# A nanobody against CoA-binding protein, side chain by side chain

The target was CoA-binding protein: MIESGADLNGRAGRSAPAVAGDPTTEILKTGRTVAVVGLSSRPHRPSHGVAQYLQSAGYRVIPVNPAETEVLGQKCYARLEDIPEHVDIVDVFRRSEFVPEIVEAAIRIGARSVWMQEGVMHAEAAERGRGAGLVVIVNKCILKEHIKRFRLPAD

The starting nanobody was: QWQLVESGGGLVQAGGSLRLSCTASGFIVSLSNMGWYRQTAGNEREWVALIFPGGVTNYADSVKGRFTISRDNAKNTVYLQMNSLKPEDTAVYYCTADLSTSDVNYPLYWGQGTPVTVSS

The site included the target's loop and helix from Pro43 to Tyr53, a patch around Phe93 and Glu118, and the helix bearing Leu143 and Lys144. Numbering is sequential along each chain, not an antibody scheme.

All structures and binding changes were computed, not measured. Mutations were always in the binder, and each mutant was compared with the baseline, the best design up to that point.

## The binder's loops around target Arg45 and Pro46

We began in CDR3, with arginine in place of Ser100, which had grazed target Pro46 and Glu118. Predicted affinity was essentially unchanged. Arginine only brushed target Glu118 and Gly119, apparently finding no firm partner, and serine stayed.

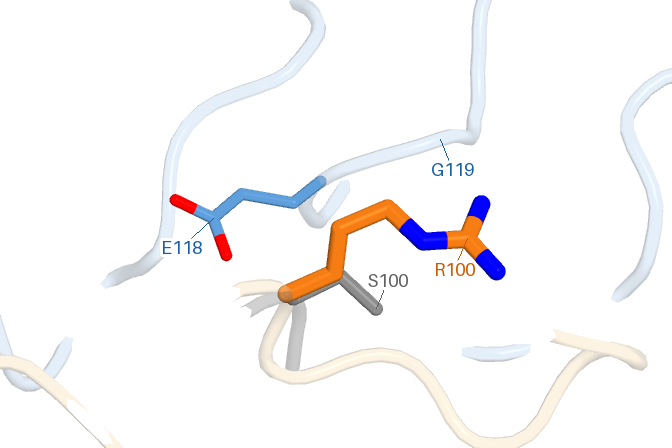
Arginine (orange) in place of Ser100 (gray), with target Glu118 and Gly119 in blue. Only one of the repeated predictions is pictured each time, with dashes for its possible hydrogen bonds; the description keeps to bonds found in a majority of the models.

In CDR2 came tyrosine in place of Phe52, whose ring had rested on target Pro46 and Gly49. This was expected to reduce affinity sharply. Tyrosine kept that packing and hydrogen-bonded to the target backbone at Arg45 and Gly49. The contacts did not explain the loss, though burying a hydroxyl may have been costly.

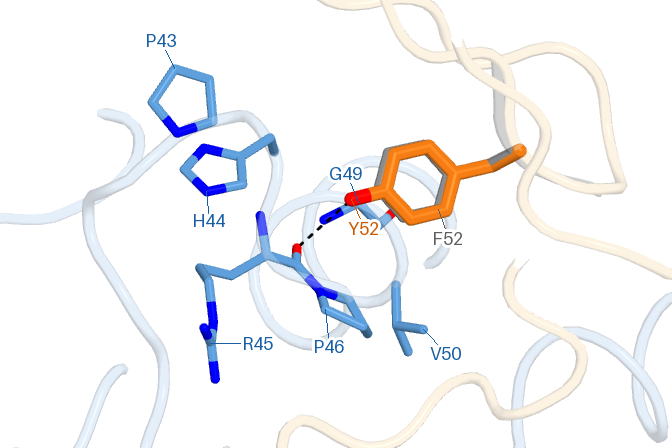
Tyrosine in place of Phe52, beside target Arg45, Pro46 and Gly49.

Next was glutamate in place of Asp103, which had formed a salt bridge with target Arg45 and hydrogen bonds with Ser47. The mutant was a better predicted binder and became the baseline. Glutamate preserved those interactions and also reached target Phe93, probably thanks to its extra methylene.

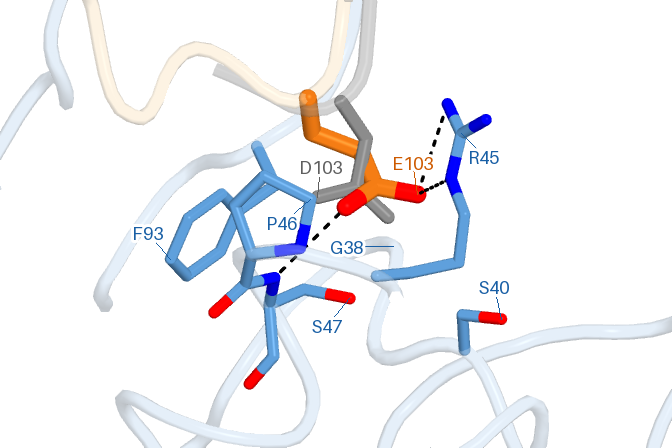
Glutamate in place of Asp103, among target Arg45, Ser47 and Phe93.

One mutant combined isoleucine in place of Asn58, phenylalanine in place of Asp98 and tryptophan in place of Val104. On the target, Asn58 had hydrogen-bonded to Pro43 and Gln52, Asp98 had skimmed Pro46, and Val104 had lain against Arg94, Arg95 and Gly119. It was a far poorer predicted binder. The complex could not be modelled reliably, so crowding by the larger side chains remained a guess.

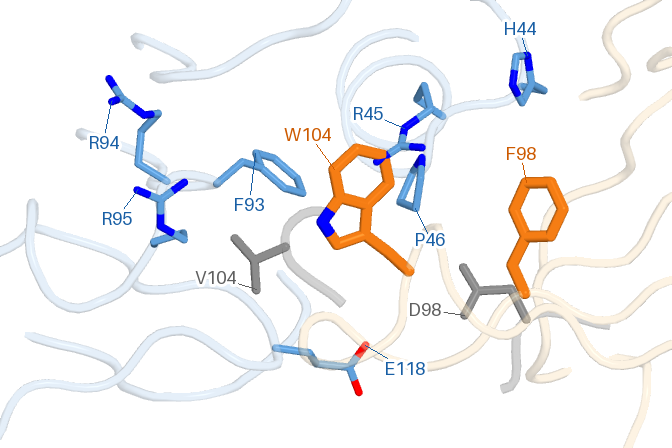
Tryptophan in place of Val104 and phenylalanine in place of Asp98, overlaid on the earlier pose near target Pro46, Arg94 and Arg95.

## Toward target Glu118 and Pro43

Then came alanine in place of Thr101, which had hydrogen-bonded to target Glu118 and leaned on Lys144. A large reduction in affinity was predicted. Alanine bonded to target Glu118 through its backbone and touched Cys141, but was perhaps too small to cover Lys144.

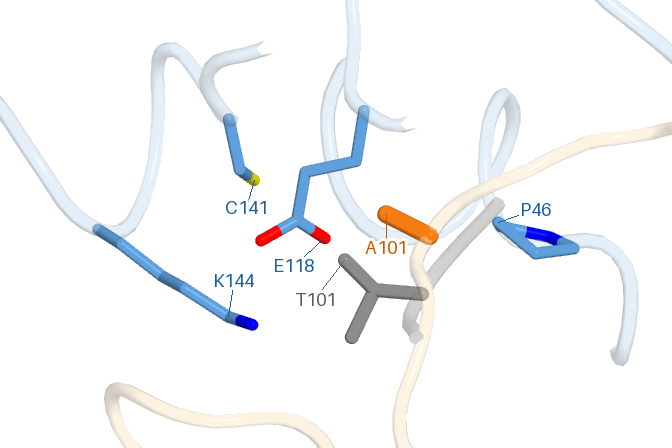
Alanine in place of Thr101, with target Glu118, Cys141 and Lys144.

Valine in place of Asn58, the partner of target Pro43 and Gln52, was paired with asparagine in place of Val104, the neighbour of target Arg94 and Arg95. Together they were expected to reduce affinity greatly. Val58 still touched Pro43 but made no hydrogen bonds, while Asn104 scarcely reached the target. Either loss could have been responsible.

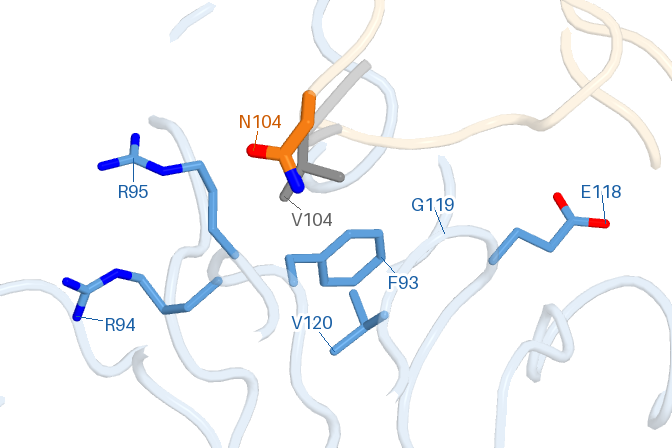
Asparagine in place of Val104, near target Phe93, Arg94 and Arg95.

Serine in place of Phe52 changed the residue lying across target Arg45, Pro46 and Gly49. The result was a much poorer predicted binder, with no dependable placement. A small polar side chain presumably could not replace the ring's broad surface.

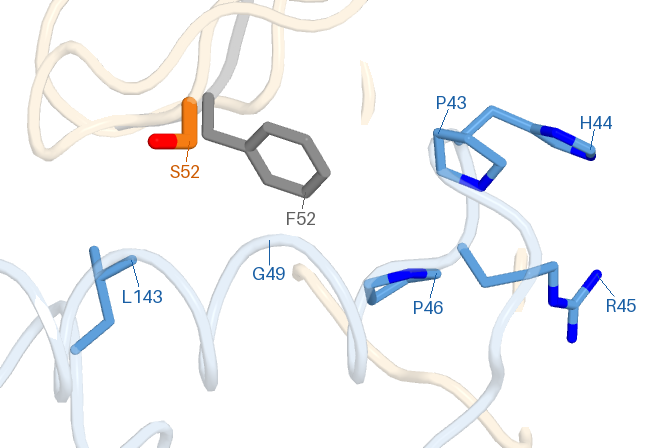
Serine in place of Phe52, with target Arg45, Pro46 and Gly49.

## The target stretch from His44 to Gly49

Serine in place of Asp98, at the edge of target Pro46, came with aspartate in place of Glu103, which had engaged target Arg45, Ser47 and Phe93. Predicted affinity hardly moved, and the baseline stood. Ser98 made no lasting contact, and Asp103 held target Ser47 without the salt bridge or Phe93. The contacts left unclear why this cost so little.

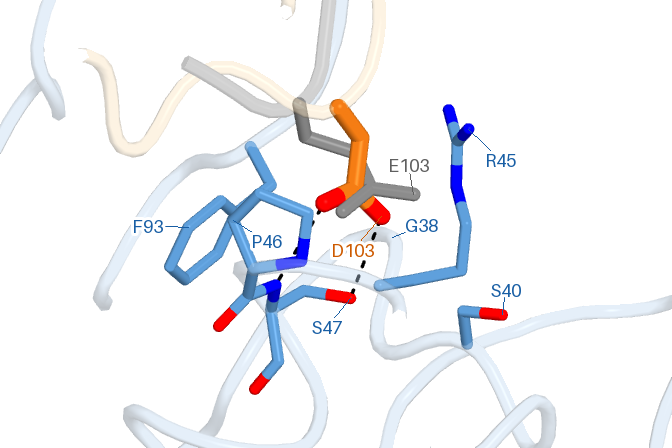
Aspartate in place of Glu103, among target Arg45, Ser47 and Phe93.

Aspartate in place of Glu103 was also combined with aspartate in place of Asn105, which had lacked a regular partner. This pair was expected to reduce affinity. Asp103 again missed the salt bridge and target Phe93, a plausible cause, while Asp105 stayed unengaged.

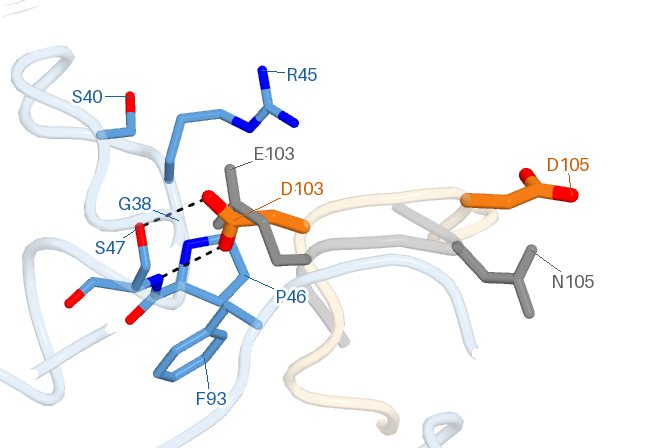
Aspartate in place of both Glu103 and Asn105, with target Arg45, Ser47 and Phe93.

Another mutant carried tyrosine in place of Phe52, leucine in place of Pro53 and aspartate in place of Tyr106. The originals had covered target Arg45, Pro46 and Gly49; Leu143; and His44 through Pro46, respectively. Predicted affinity fell steeply, and no trustworthy arrangement emerged. Tyr52, already unfavourable alone, probably contributed.

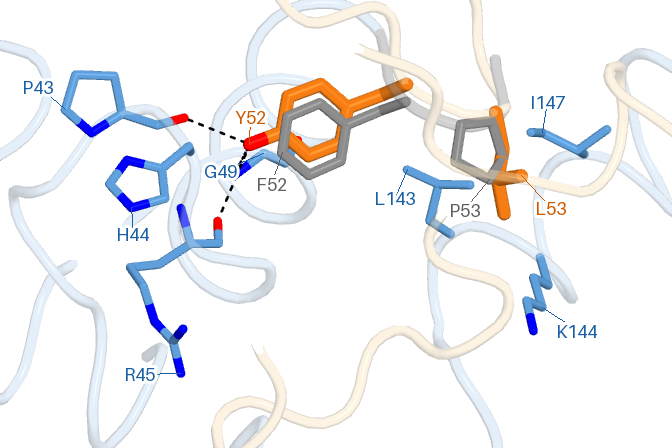
Tyrosine in place of Phe52 and leucine in place of Pro53, near target Gly49 and Leu143.

Within CDR2, asparagine in place of Leu50 joined serine in place of Phe52 and threonine in place of Asn58. Between them, the old residues had contacted target Pro43 through Pro46, Gly49 and Gln52. This was a far poorer predicted binder whose position remained uncertain. Losing the ring may have been enough.

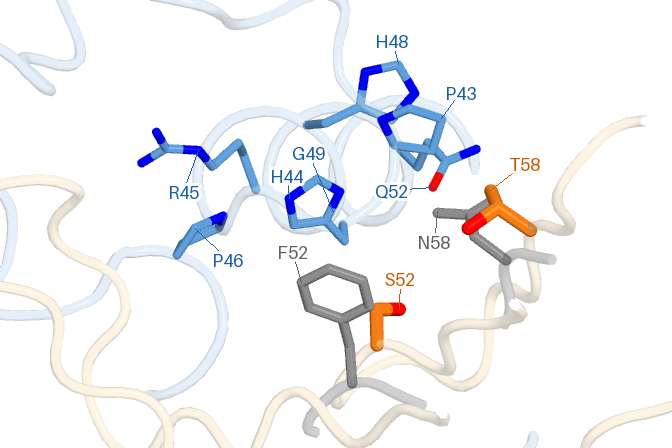
Serine in place of Phe52 and threonine in place of Asn58, near target Pro43, Gly49 and Gln52.

Leucine in place of Glu103 put a hydrocarbon where a carboxylate had met target Arg45 and Ser47. It was expected to reduce affinity. The binder shifted, and leucine settled against target Phe93, Arg94 and Arg95, suggesting that the acid had anchored the loop.

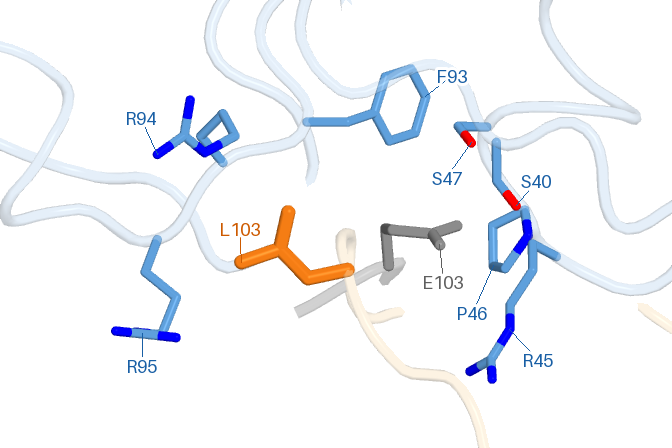
Leucine in place of Glu103, with target Arg45, Ser47, Phe93 and Arg94.

## The target helix at Leu143 and Lys144

Alanine in place of Pro53 arrived with lysine in place of Ser100 and alanine in place of Thr101. Proline had rested on target Leu143, while threonine had engaged target Glu118 and Lys144, which serine only grazed. A poorer predicted binder resulted. Ala53 and Lys100 made glancing contacts and Ala101 no longer covered Lys144, so thinner packing was a likely cause.

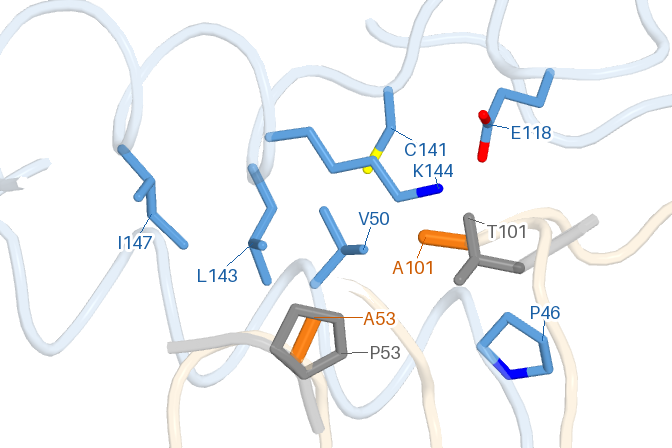
Alanine in place of both Thr101 and Pro53, near target Glu118, Leu143 and Lys144.

Next came serine in place of Leu99, which had brushed target Lys144, and leucine in place of Thr101, the partner of target Glu118 and Lys144. The pair was expected to enhance affinity, and both entered the baseline. The Ser99 backbone hydrogen-bonded to target Lys144, and Leu101 nestled against Cys141 and Lys144. Nonpolar packing may have outweighed threonine's hydrogen bond, although neither mutation was tested alone.

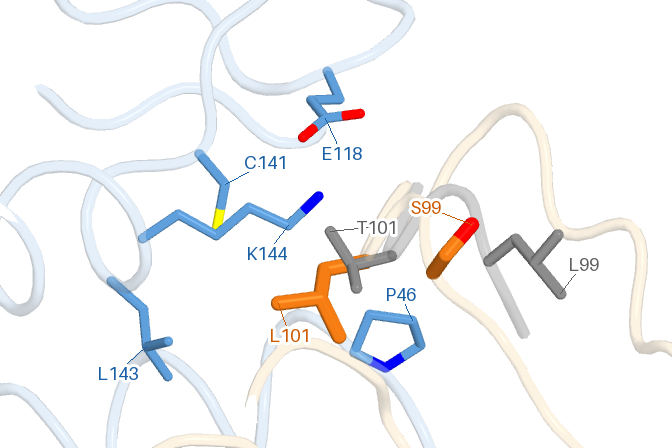
Leucine in place of Thr101 and serine in place of Leu99, beside target Cys141 and Lys144.

## Across the binder's CDR surface

Tyrosine in place of Ser102, which had bonded to the backbone of target Glu118, accompanied tryptophan in place of Glu103, the partner of target Arg45 and Ser47. Predicted affinity dropped heavily. The binder moved, with Tyr102 against target Phe93 through Arg95 and Trp103 on Gly119, while binder Ser99 and Leu101 lost their hold on target Lys144. The rings apparently displaced the loop from its anchors.

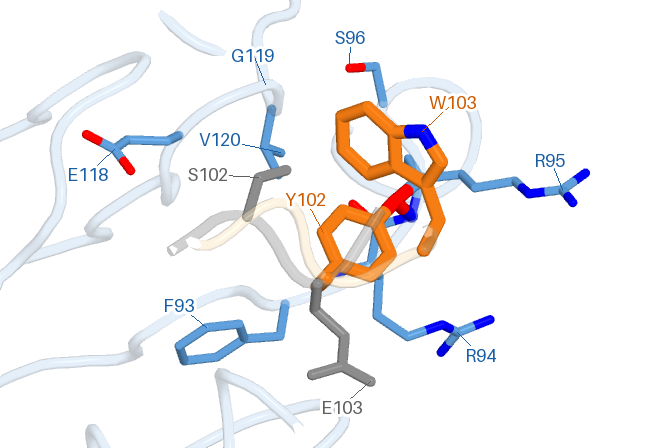
Tyrosine in place of Ser102 and tryptophan in place of Glu103, near target Phe93, Arg95 and Gly119.

Aspartate in place of Leu101 came with tyrosine in place of both Val104 and Asn105. On the target, leucine had covered Cys141 and Lys144, valine had touched Arg94, Arg95, Gly119 and Val120, and asparagine had skimmed Gly119. This made a much poorer predicted binder. The tyrosines met target Arg95 and Pro46, but Asp101 sat close to target Glu118, which binder Ser102 released. Repulsion between the acids probably contributed.

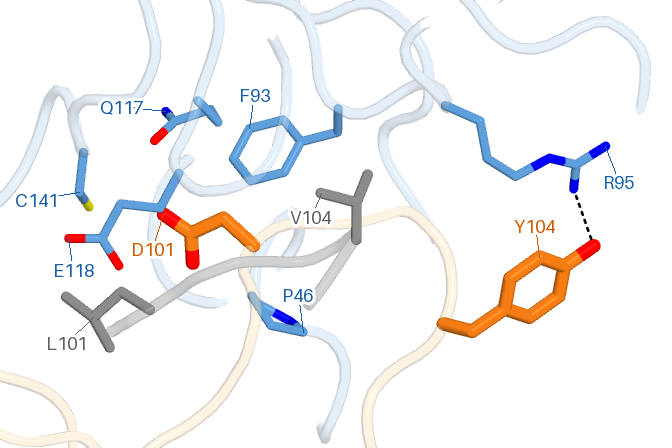
Aspartate in place of Leu101 and tyrosine in place of Val104, near target Arg95 and Glu118, with the old binder overlaid on the new pose.

Leucine in place of Phe52 and alanine in place of Pro53 altered the residues covering target Pro46, Gly49 and Leu143. They were expected to reduce affinity substantially. Leu52 retained only target Gly49, and Ala53 hardly reached Leu143, suggesting that both fitted less closely.

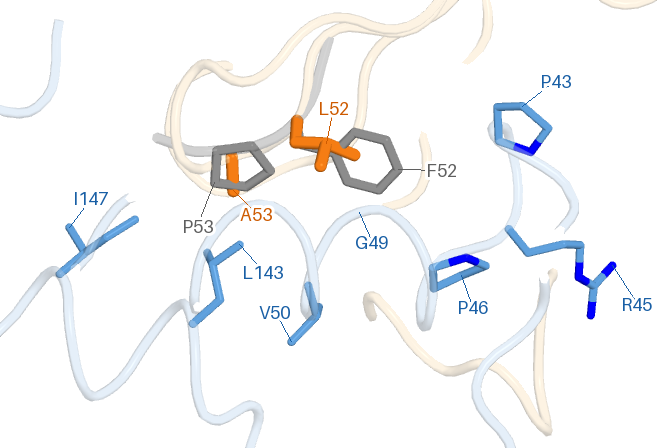
Leucine in place of Phe52 and alanine in place of Pro53, with target Pro46, Gly49 and Leu143.

Histidine in place of Val29 was combined with aspartate in place of Asn105 and glutamate in place of Leu108. Asn105 had grazed target Gly119, and the others had no consistent contact. The mutant was a better predicted binder and became the baseline. Asp105 formed a salt bridge with target Arg45, while His29 and Glu108 stayed unengaged. Elsewhere, binder Leu31 gained packing against target Lys144 and Ile147, and some CDR3 contacts loosened. The bridge was a plausible cause, but Asp105 was never tested alone and had made no such bond alongside Asp103.

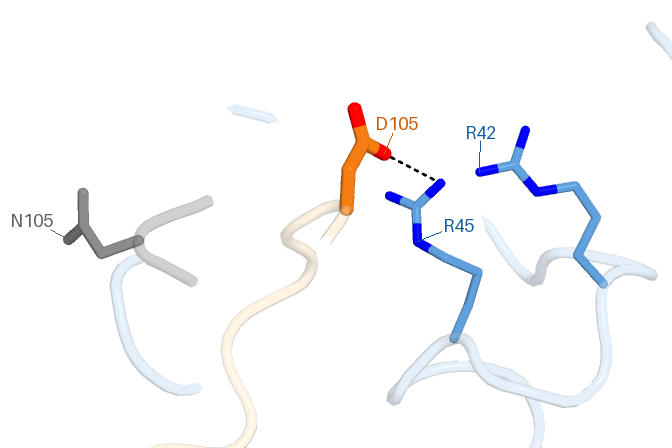
Aspartate in place of Asn105, near target Arg42 and Arg45, with the old binder overlaid on the new pose.

## The whole interface

That mutant was the best overall, a far better predicted binder than the start, with a confidently modelled interface. It carried His29, Ser99, Leu101, Glu103, Asp105 and Glu108.

Its sequence was: QWQLVESGGGLVQAGGSLRLSCTASGFIHSLSNMGWYRQTAGNEREWVALIFPGGVTNYADSVKGRFTISRDNAKNTVYLQMNSLKPEDTAVYYCTADSSLSEVDYPEYWGQGTPVTVSS

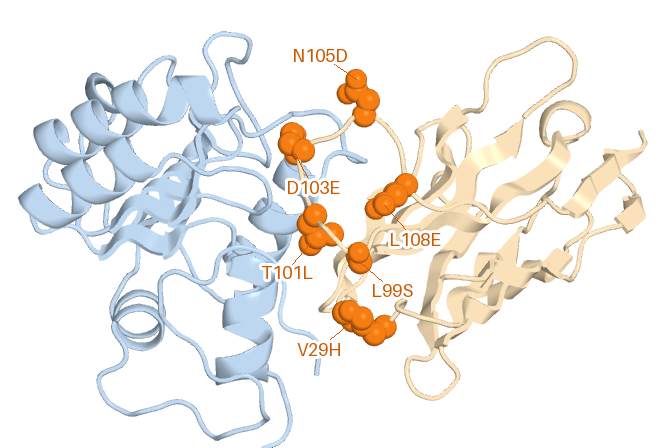
The final complex, with the target pale blue, the binder pale orange and side chains that differ from the start as orange spheres.

So what did this target want? In CDR3, the predictions favored an acid at 103, preferably glutamate, to engage target Arg45 and Ser47. With less certainty, since these changed in combinations, they favored leucine at 101 against target Cys141 and Lys144, serine at 99 and 102, valine at 104, and aspartate at 105 facing target Arg45.

In CDR2, they favored phenylalanine at 52 over target Pro46 and Gly49 and, more tentatively, proline at 53 against target Leu143 and asparagine at 58 bonding to target Pro43 and Gln52. Binder Leu31, Trp47, Leu50 and Val56 supplied the surrounding nonpolar packing.

The predictions argued against replacing Phe52, even with tyrosine, against alanine or an acid at 101, against a nonpolar residue at 103, and against combinations that put bulky rings at positions 102 to 104.